The target was a phage head closure protein from Clostridium.

Target sequence: MNPGILNKKVSLLTFLEEKNEVEDTVLKLKEIKNKVYARIEPLRGKEYLENKKTEAEQIYKVTIRYRKGINTDMFIKYKDKLLNINTVINPYEANERLEIMCTQKVENNE

Starting minibinder sequence: DREKLRRLFRMLRYAASLSNEVQSLLSDAEYIARYSGDEGDYEQAMYEIEELTKAKEVLEEIIKTLKEMMFKYIDMLNQ

Here is the predicted structure of the unmutated complex.
């Protein structure tokens, strides 16, 4: 199996609870790890064509080196894109890499 | 409104945990289907793959919806 080159950098984000200045607990989306090297492969997306309002989802396969702690409640940030993590796959349970299936809504300029 | 956001977060955490368990079972079944020489094991594994894939797809939609709802509540509370 040829894993390809991990030549892009991404960040991992998750929702975390924090106390604000008056010690109330608030929930914020926080970057928990940056500079994670990845391969990013766009795959076939879905489009909804029945109405003039078109929303497309772009599907990405993001490959990184194996690490613990990545779950489907998280996000991947790549440049100015926030990718929703749908599935985390550890191929063959080999702990060599993770293949992360992600989606992003594509903003339409129309 | 903060209470609703916390409930959504808890639901998201539960759904993600359940999705991880389903994915683990799928990985196990896929391993058996690929490497088993026993026809009965293969047939059982294929059944599990088909049914667990349905469950995983539902969970993916639930998680996505919860994330979208959480963003909306966070935006409202940042007023």
């Amino acid at each position: 199996m040829n894993p390809g080159i991990l030549n892009k950098k991404v960040s991992l984000l998750t929702f975390l609870e924090e106390k604000n200045e008056v010690e109330d607990t608030v929930l914020k989306l926080k970057e928990i790890k940056n500079k994670v090297y990845a391969r990013i492969e766009p795959l076939r997306g879905k489009e909804y064509l029945e109405n003039k309002k078109t929303e497309a989802e772009q599907i990405y396969k993001v490959t990184i080196r194996y690490r613990k702690g990545i779950n489907t409640d998280m996000f991947i940030k790549y440049k100015d894109k926030l990718l929703n993590i749908n599935t985390v796959i550890n191929p063959y349970e080999a702990n060599e890499r993770l293949e992360i299936m992600c989606t992003q809504k594509v903003e339409n300029n129309e | 409104d903060r209470e609703k956001l916390r409930r959504l977060f808890r639901m998201l955490r539960y759904a993600a945990s359940l999705s991880n368990e389903v994915q683990s079972l799928l990985s196990d079944a896929e391993y058996i289907a690929r490497y088993s020489g026993d026809e009965g094991d293969y047939e059982q594994a294929m059944y599990e793959i088909e049914e667990l894939t349905k469950a995983k797809e539902v969970l993916e939609e639930i998680i996505k919806t919860l994330k979208e709802m959480m963003f909306k509540y966070i935006d409202m509370l940042n007023q």

Every structure and every effect on binding described here was computed, not measured.

## Mutant 1: positions 6 and 74

The binder's arginine 6 was changed to glutamine and isoleucine 74 to tyrosine. Arg6, on the first helix, had hydrogen-bonded to the backbone of target Thr25, while Ile74, on the second, had rested against target Phe15. If both substitutions were introduced, binding was predicted to weaken. The mutant could not be placed reliably on the target, so its contacts offered no explanation. The starting design remained the incumbent.

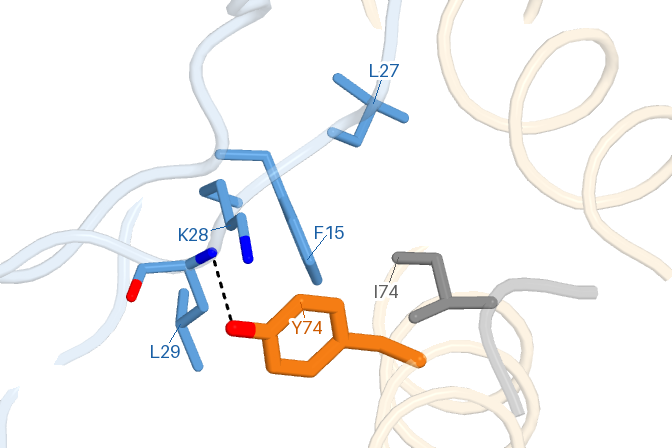
Isoleucine 74 to tyrosine, with the old side chain gray, the new one orange, and target residues including Phe15 and Leu29 blue. These views use one predicted model apiece and draw its polar contacts as dashes; the text counts only contacts that most of the models share.

## Mutant 2: positions 28 and 71

Aspartate 28, which had no lasting contact, became histidine, and phenylalanine 71, which lay against the target's Phe15, Leu29 and Phe75, became leucine. Compared with the incumbent, this mutant was predicted to bind better, and both substitutions were kept. Leu71 met the same three hydrophobic residues, while His28 grazed target Glu93. A smaller side chain may have fitted the patch more easily, or removing an acid near Glu93 may have eased repulsion.

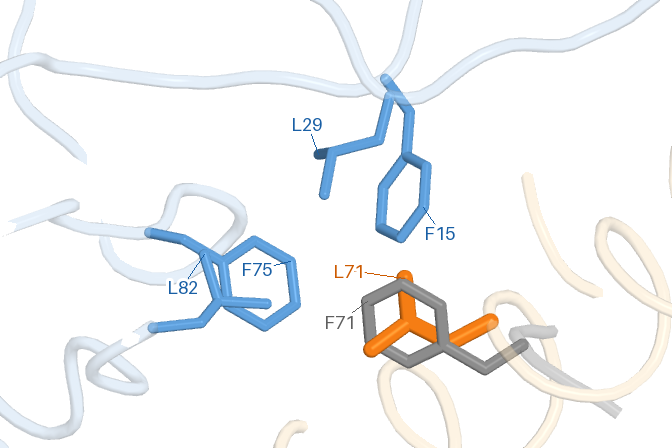
Phenylalanine 71 to leucine, with target Phe15, Leu29, Phe75 and Leu82.

## Mutant 3: positions 6 and 19

Arginine 6 was changed to lysine and serine 19 to methionine. In the new incumbent they only brushed target Thr25 and Thr72, respectively. As a result of these substitutions, predicted affinity held, and neither was adopted. Lys6 found no stable partner, and Met19 merely skimmed target Thr72 and Asn86. Marginal contacts had apparently been traded for others of little value.

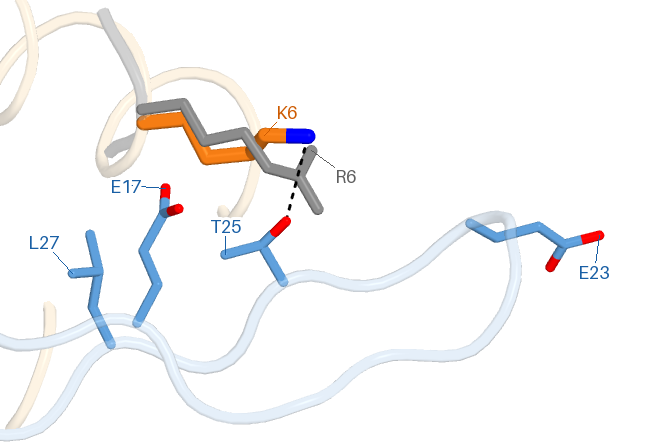
Arginine 6 to lysine, with target Glu17, Thr25 and Leu27.

## Mutant 4: positions 6 and 68

Arginine 6, lightly touching target Thr25, became methionine, and glutamate 68 became aspartate. Glu68 had formed a salt bridge with target Lys105 while lying near the like-charged target Glu57. With both introduced, binding was expected to stay about the same, so the incumbent stood. Met6 settled against target Glu17 and Leu27, but the shorter Asp68 scarcely reached Lys105. New packing may have offset the lost salt bridge, or neither may have mattered much.

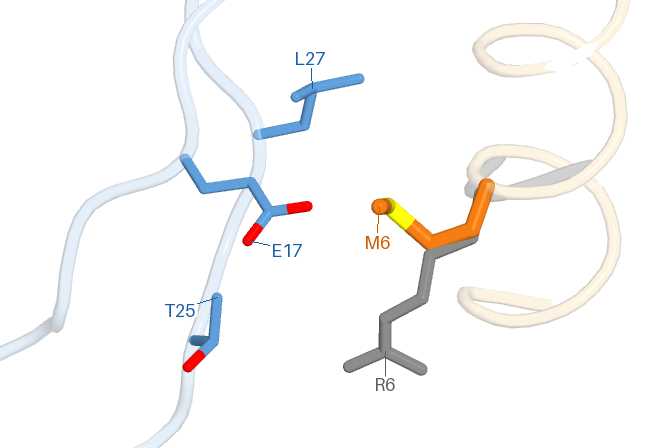
Arginine 6 to methionine, with target Glu17, Thr25 and Leu27.

## Mutant 5: positions 6 and 70

Arginine 6 was changed to glycine and methionine 70 to lysine. The former had grazed target Thr25, and the latter had leaned on target Phe15. Against the incumbent, the mutant's computed binding was far worse, and it was discarded. No dependable bound arrangement emerged. Glycine tends to destabilize helices, and lysine brings charge to a hydrophobic contact, so either could have been responsible.

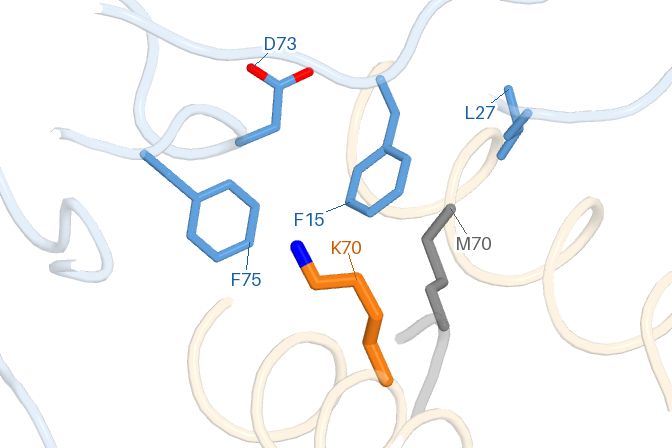
Methionine 70 to lysine, with target Phe15, Asp73 and Phe75.

## Mutant 6: positions 2 and 27

Arginine 2 became lysine and serine 27 became aspartate. Arg2 had skimmed target Asp24, Thr25 and Val26, and Ser27 had rested on target Glu93. Following these substitutions, predicted affinity increased, and the mutant became the incumbent. Lys2 formed a salt bridge with Asp24. Asp27 lay against target Asn90 and hydrogen-bonded to its backbone, while the binder's His28 now packed and hydrogen-bonded with Glu93. Better-matched polar partners at both sites plausibly explained the gain, though their shares could not be separated.

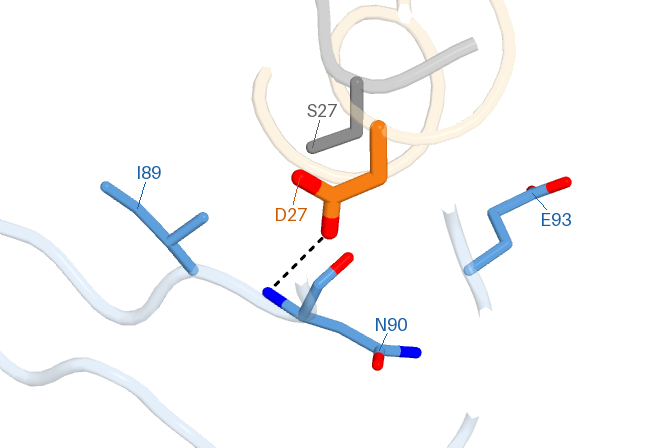
Serine 27 to aspartate, with target Ile89, Asn90 and Glu93.

## Mutant 7: positions 27 and 70

Aspartate 27, bonded to the backbone of target Asn90, was changed to asparagine, and methionine 70, against target Phe15, to alanine. If both were introduced, binding was predicted to weaken greatly, and neither was retained. Asn27 switched to target Glu93, which the binder's His28 relinquished, and binder Glu30 left target Tyr92. Ala70 still met Phe15, but with much less nonpolar surface. Either loss could have outweighed the hydrogen bonds gained with target Thr25 and Asn71.

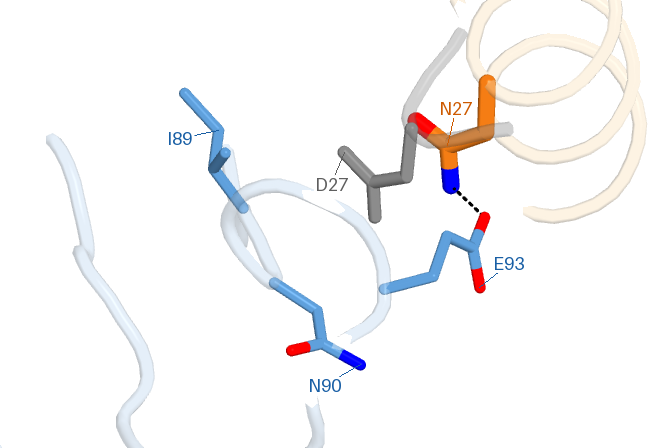
Aspartate 27 to asparagine, with target Asn90 and Glu93.

## Mutant 8: positions 30 and 71

Glutamate 30, which touched target Tyr92, became asparagine. Leucine 71, then against target Phe15 and Phe75, reverted to phenylalanine. Beside the incumbent, this mutant was predicted to bind worse and was set aside. Asn30 kept the Tyr92 contact and Phe71 added target Leu29, so the contacts did not explain the decline. The result agreed with mutant 2 in suggesting a preference for leucine, although both comparisons involved a second substitution.

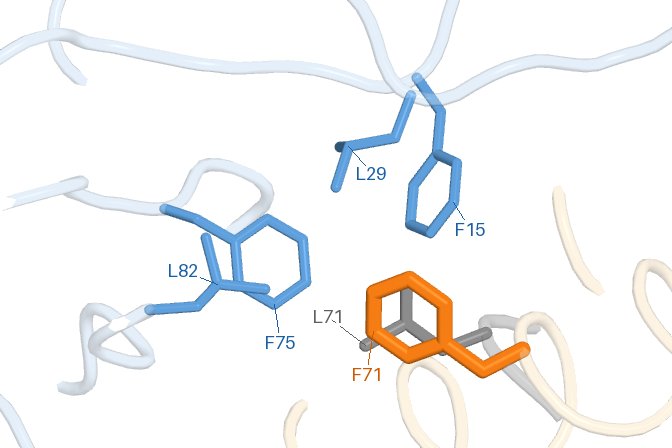
Leucine 71 to phenylalanine, with target Phe15, Leu29 and Phe75.

## Mutant 9: positions 31 and 61

Tyrosine 31 was changed to leucine and glutamate 61 to tryptophan. Tyr31 had lain against target Tyr92, whereas Glu61 had no regular partner. After these substitutions, computed affinity held and the incumbent stayed. Leu31 preserved the Tyr92 contact, suggesting that it did not require an aromatic ring. Trp61, despite its size, remained unengaged.

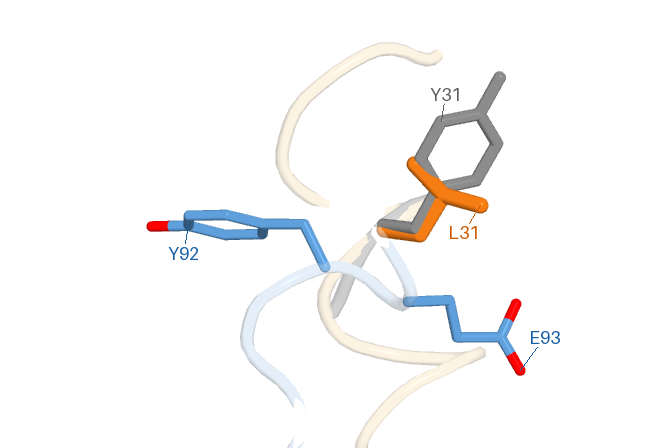
Tyrosine 31 to leucine, with target Tyr92 and Glu93.

## Mutant 10: positions 6 and 16

Arginine 6, by now hydrogen-bonded again to the backbone of target Thr25, became asparagine. Alanine 16, against target Asp73, became glutamine. With both introduced, binding was expected to weaken, and the mutant was dropped. Asn6 lost touch with the target, while Gln16 met target Asn71 and hydrogen-bonded to Thr72 and the Asp73 backbone. Farther along, the binder's Asp27 and His28 lost their hydrogen bonds, and Asp27 and Glu30 approached the like-charged target Glu93. The larger residue at 16 may have shifted the helix.

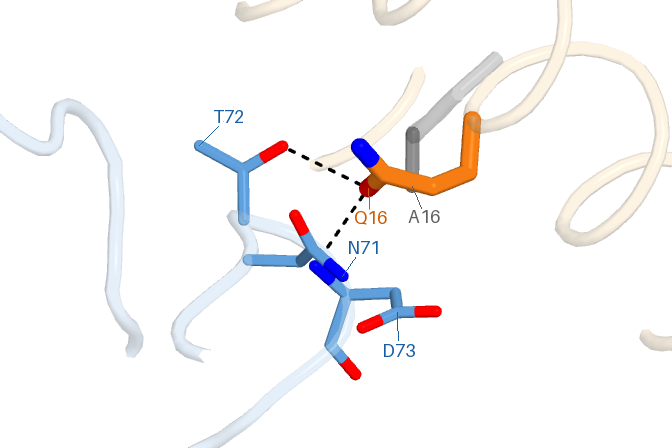
Alanine 16 to glutamine, with target Asn71, Thr72 and Asp73.

## Mutant 11: positions 30 and 56

Glutamate 30, against target Tyr92, was changed to arginine, and lysine 56, just reaching target Thr87, to tyrosine. The mutant's modelled binding was judged worse than the incumbent's, so it was not kept. Tyr56 packed and hydrogen-bonded with Thr87 and also bonded to the target's Asn86 backbone. Arg30, however, found no partner, and the binder's hydrogen bonds to target Asn90 and Glu93 disappeared. Those losses probably outweighed the local gain.

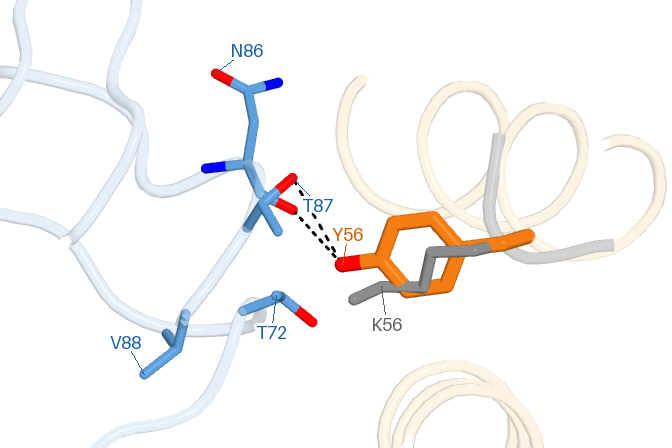
Lysine 56 to tyrosine, with target Asn86 and Thr87.

## Mutant 12: positions 9 and 60

Phenylalanine 9 became tyrosine and glutamate 60 became arginine. Phe9 had nestled among target Phe15, Glu17 and Leu27, while Glu60 had touched target Asn86 and hydrogen-bonded to Thr87. As a result of the pair, predicted affinity decreased, and the incumbent remained. Tyr9 kept its packing and added a hydrogen bond to the Phe15 backbone. Arg60 still touched Asn86 but lost the Thr87 bond, a plausible cause, although burying the tyrosine hydroxyl could also have carried a cost.

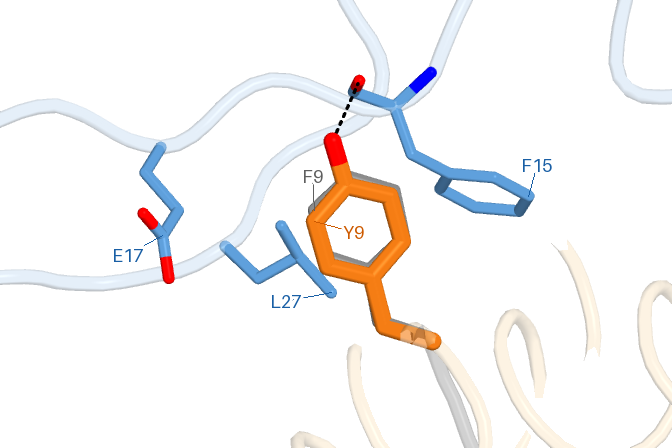
Phenylalanine 9 to tyrosine, with target Phe15, Glu17 and Leu27.

## Mutant 13: positions 34 and 64

Arginine 34, against target Tyr92, was changed to lysine, and lysine 64, salt-bridged to target Glu57, to methionine. If both were introduced, binding was predicted to stay about the same, and neither was carried forward. Lys34 retained Tyr92, Met64 only brushed target Glu57, Asn84, Asn86 and Thr103, and binder Glu68 gained packing against target Lys105. The salt bridge therefore seemed dispensable, or its loss was compensated.

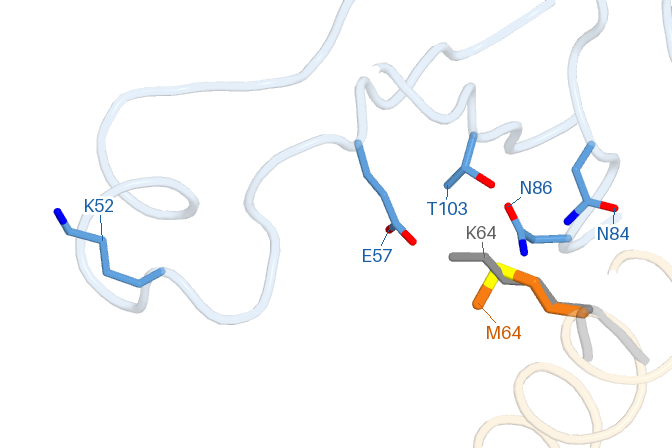
Lysine 64 to methionine, with target Glu57, Asn84, Asn86 and Thr103.

## Mutant 14: positions 63 and 71

Isoleucine 63, resting on target Thr72, became serine, and leucine 71, against target Phe15 and Phe75, became tryptophan. Compared with the incumbent, predicted binding was far worse, and the mutant was rejected. Ser63 hardly reached Thr72. Trp71 extended to target Leu82, but the binder's Leu12, Glu60 and Lys67 lost packing against target Phe15, Asn86 and Asp73, respectively. The bulky ring may have pried the surfaces apart while serine removed a nonpolar support.

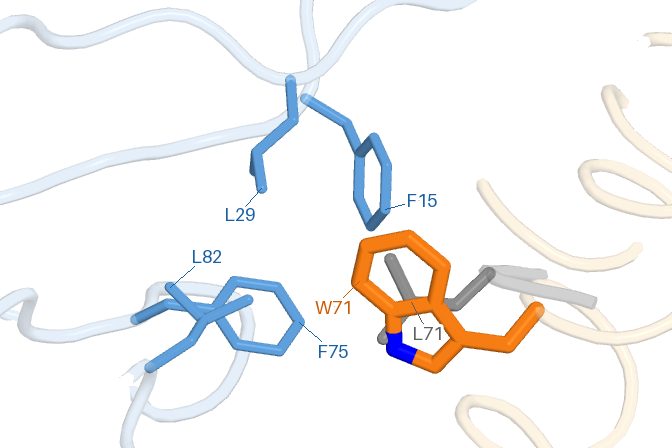
Leucine 71 to tryptophan, with target Phe15, Phe75 and Leu82.

## Mutant 15: positions 20 and 70

Asparagine 20, which grazed target Asn71, was changed to isoleucine, and methionine 70, against target Phe15, to proline. With these substitutions, computed affinity fell sharply, leaving the incumbent in place. Ile20 packed against Asn71 and Pro70 still touched Phe15, so the contacts alone did not account for the fall. Proline lacks a backbone amide hydrogen and may have distorted the second helix. As with lysine and alanine, methionine's long nonpolar side chain was also lost.

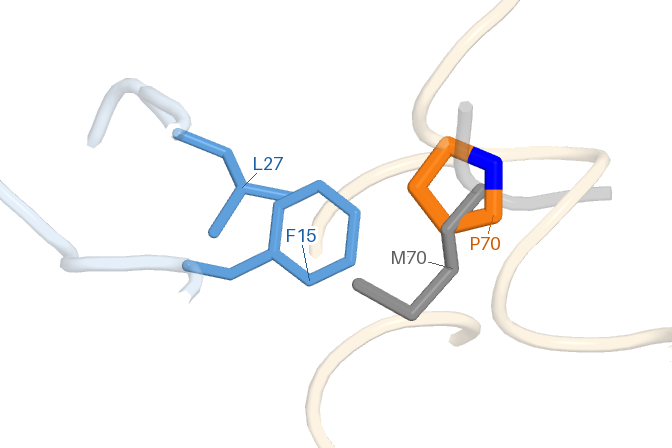
Methionine 70 to proline, with target Phe15 and Leu27.

## Mutant 16: positions 28 and 60

Histidine 28 became asparagine and glutamate 60 became alanine. His28 had packed and hydrogen-bonded with target Glu93, while Glu60 had engaged target Asn86 and Thr87. If both were introduced, binding was expected to weaken, so the incumbent was retained. Asn28 held Glu93 only through a backbone hydrogen bond, and Ala60 scarcely touched Asn86. Binder Glu30 and Lys67 also lost packing against target Tyr92 and Asn84. As in mutant 12, the missing Thr87 bond may have contributed.

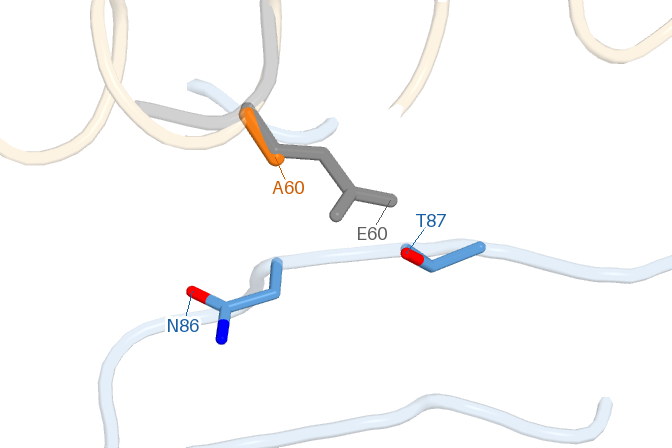
Glutamate 60 to alanine, with target Asn86 and Thr87.

## Mutant 17: positions 6 and 56

Arginine 6, bonded to the backbone of target Thr25, was changed to tyrosine, and lysine 56, grazing target Thr87, to arginine. Against the incumbent, this mutant was predicted to bind better, and both substitutions were kept. Tyr6 lay against target Glu17 and Arg56 against Thr87. Binder Lys2 took over the Thr25 backbone bond, and binder Gln23 gained contact with target Ile89. Broader packing with no sacrifice of that bond was a plausible explanation, though neither substitution was tested alone.

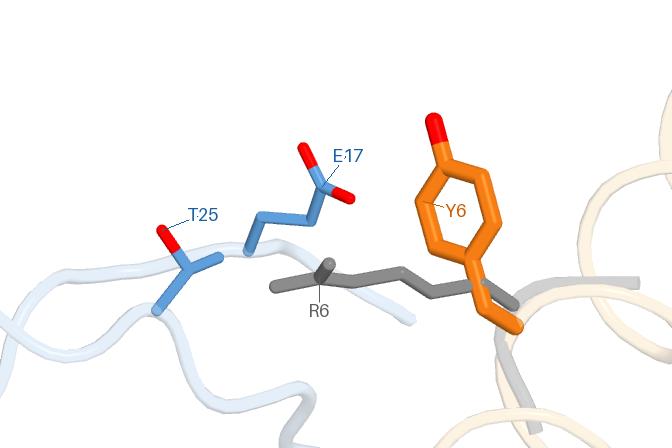
Arginine 6 to tyrosine, with target Glu17 and Thr25.

## What the predictions favored

Mutant 17 was the best design overall, with a confidently modelled interface and far better predicted binding than the start. It carried six new residues: Lys2, Tyr6, Asp27, His28, Arg56 and Leu71.

Final sequence: DKEKLYRLFRMLRYAASLSNEVQSLLDHAEYIARYSGDEGDYEQAMYEIEELTKAREVLEEIIKTLKEMMLKYIDMLNQ

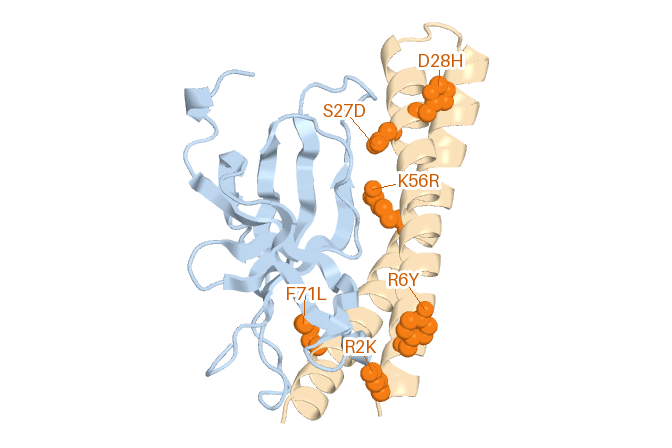
The final complex, with the target pale blue, the binder pale orange, and side chains differing from the start as orange spheres.

Because substitutions always came in pairs, individual preferences remained inferences. The predictions favored nonpolar side chains around the target's Phe15, Leu27 and Phe75, supplied by the binder's Leu5, Phe9, Leu12, Met70, Leu71 and Ile74. Every mutant that replaced Met70 fared far worse, and leucine at 71 appeared preferable to larger aromatic residues.

Nearby, the binder's Lys67, never substituted, hydrogen-bonded to target Asn84 and the backbones of Thr72, Met74 and Ile85. The best design also kept a small residue at 16, isoleucine at 63, and glutamate at 60 to accept a hydrogen bond from target Thr87. At the target's Asn90 to Glu93 loop, the predictions favored binder Asp27 and His28 as polar partners, with Glu30 against Tyr92. Long or aromatic side chains at binder positions 6 and 56 could add packing, while positions 19, 31, 34, 61 and 64 seemed tolerant.

The predictions argued against charged, tiny or helix-breaking residues at binder position 70, extra bulk at 71, and new local contacts that came at the expense of the hydrogen bonds to target Asn90 and Glu93.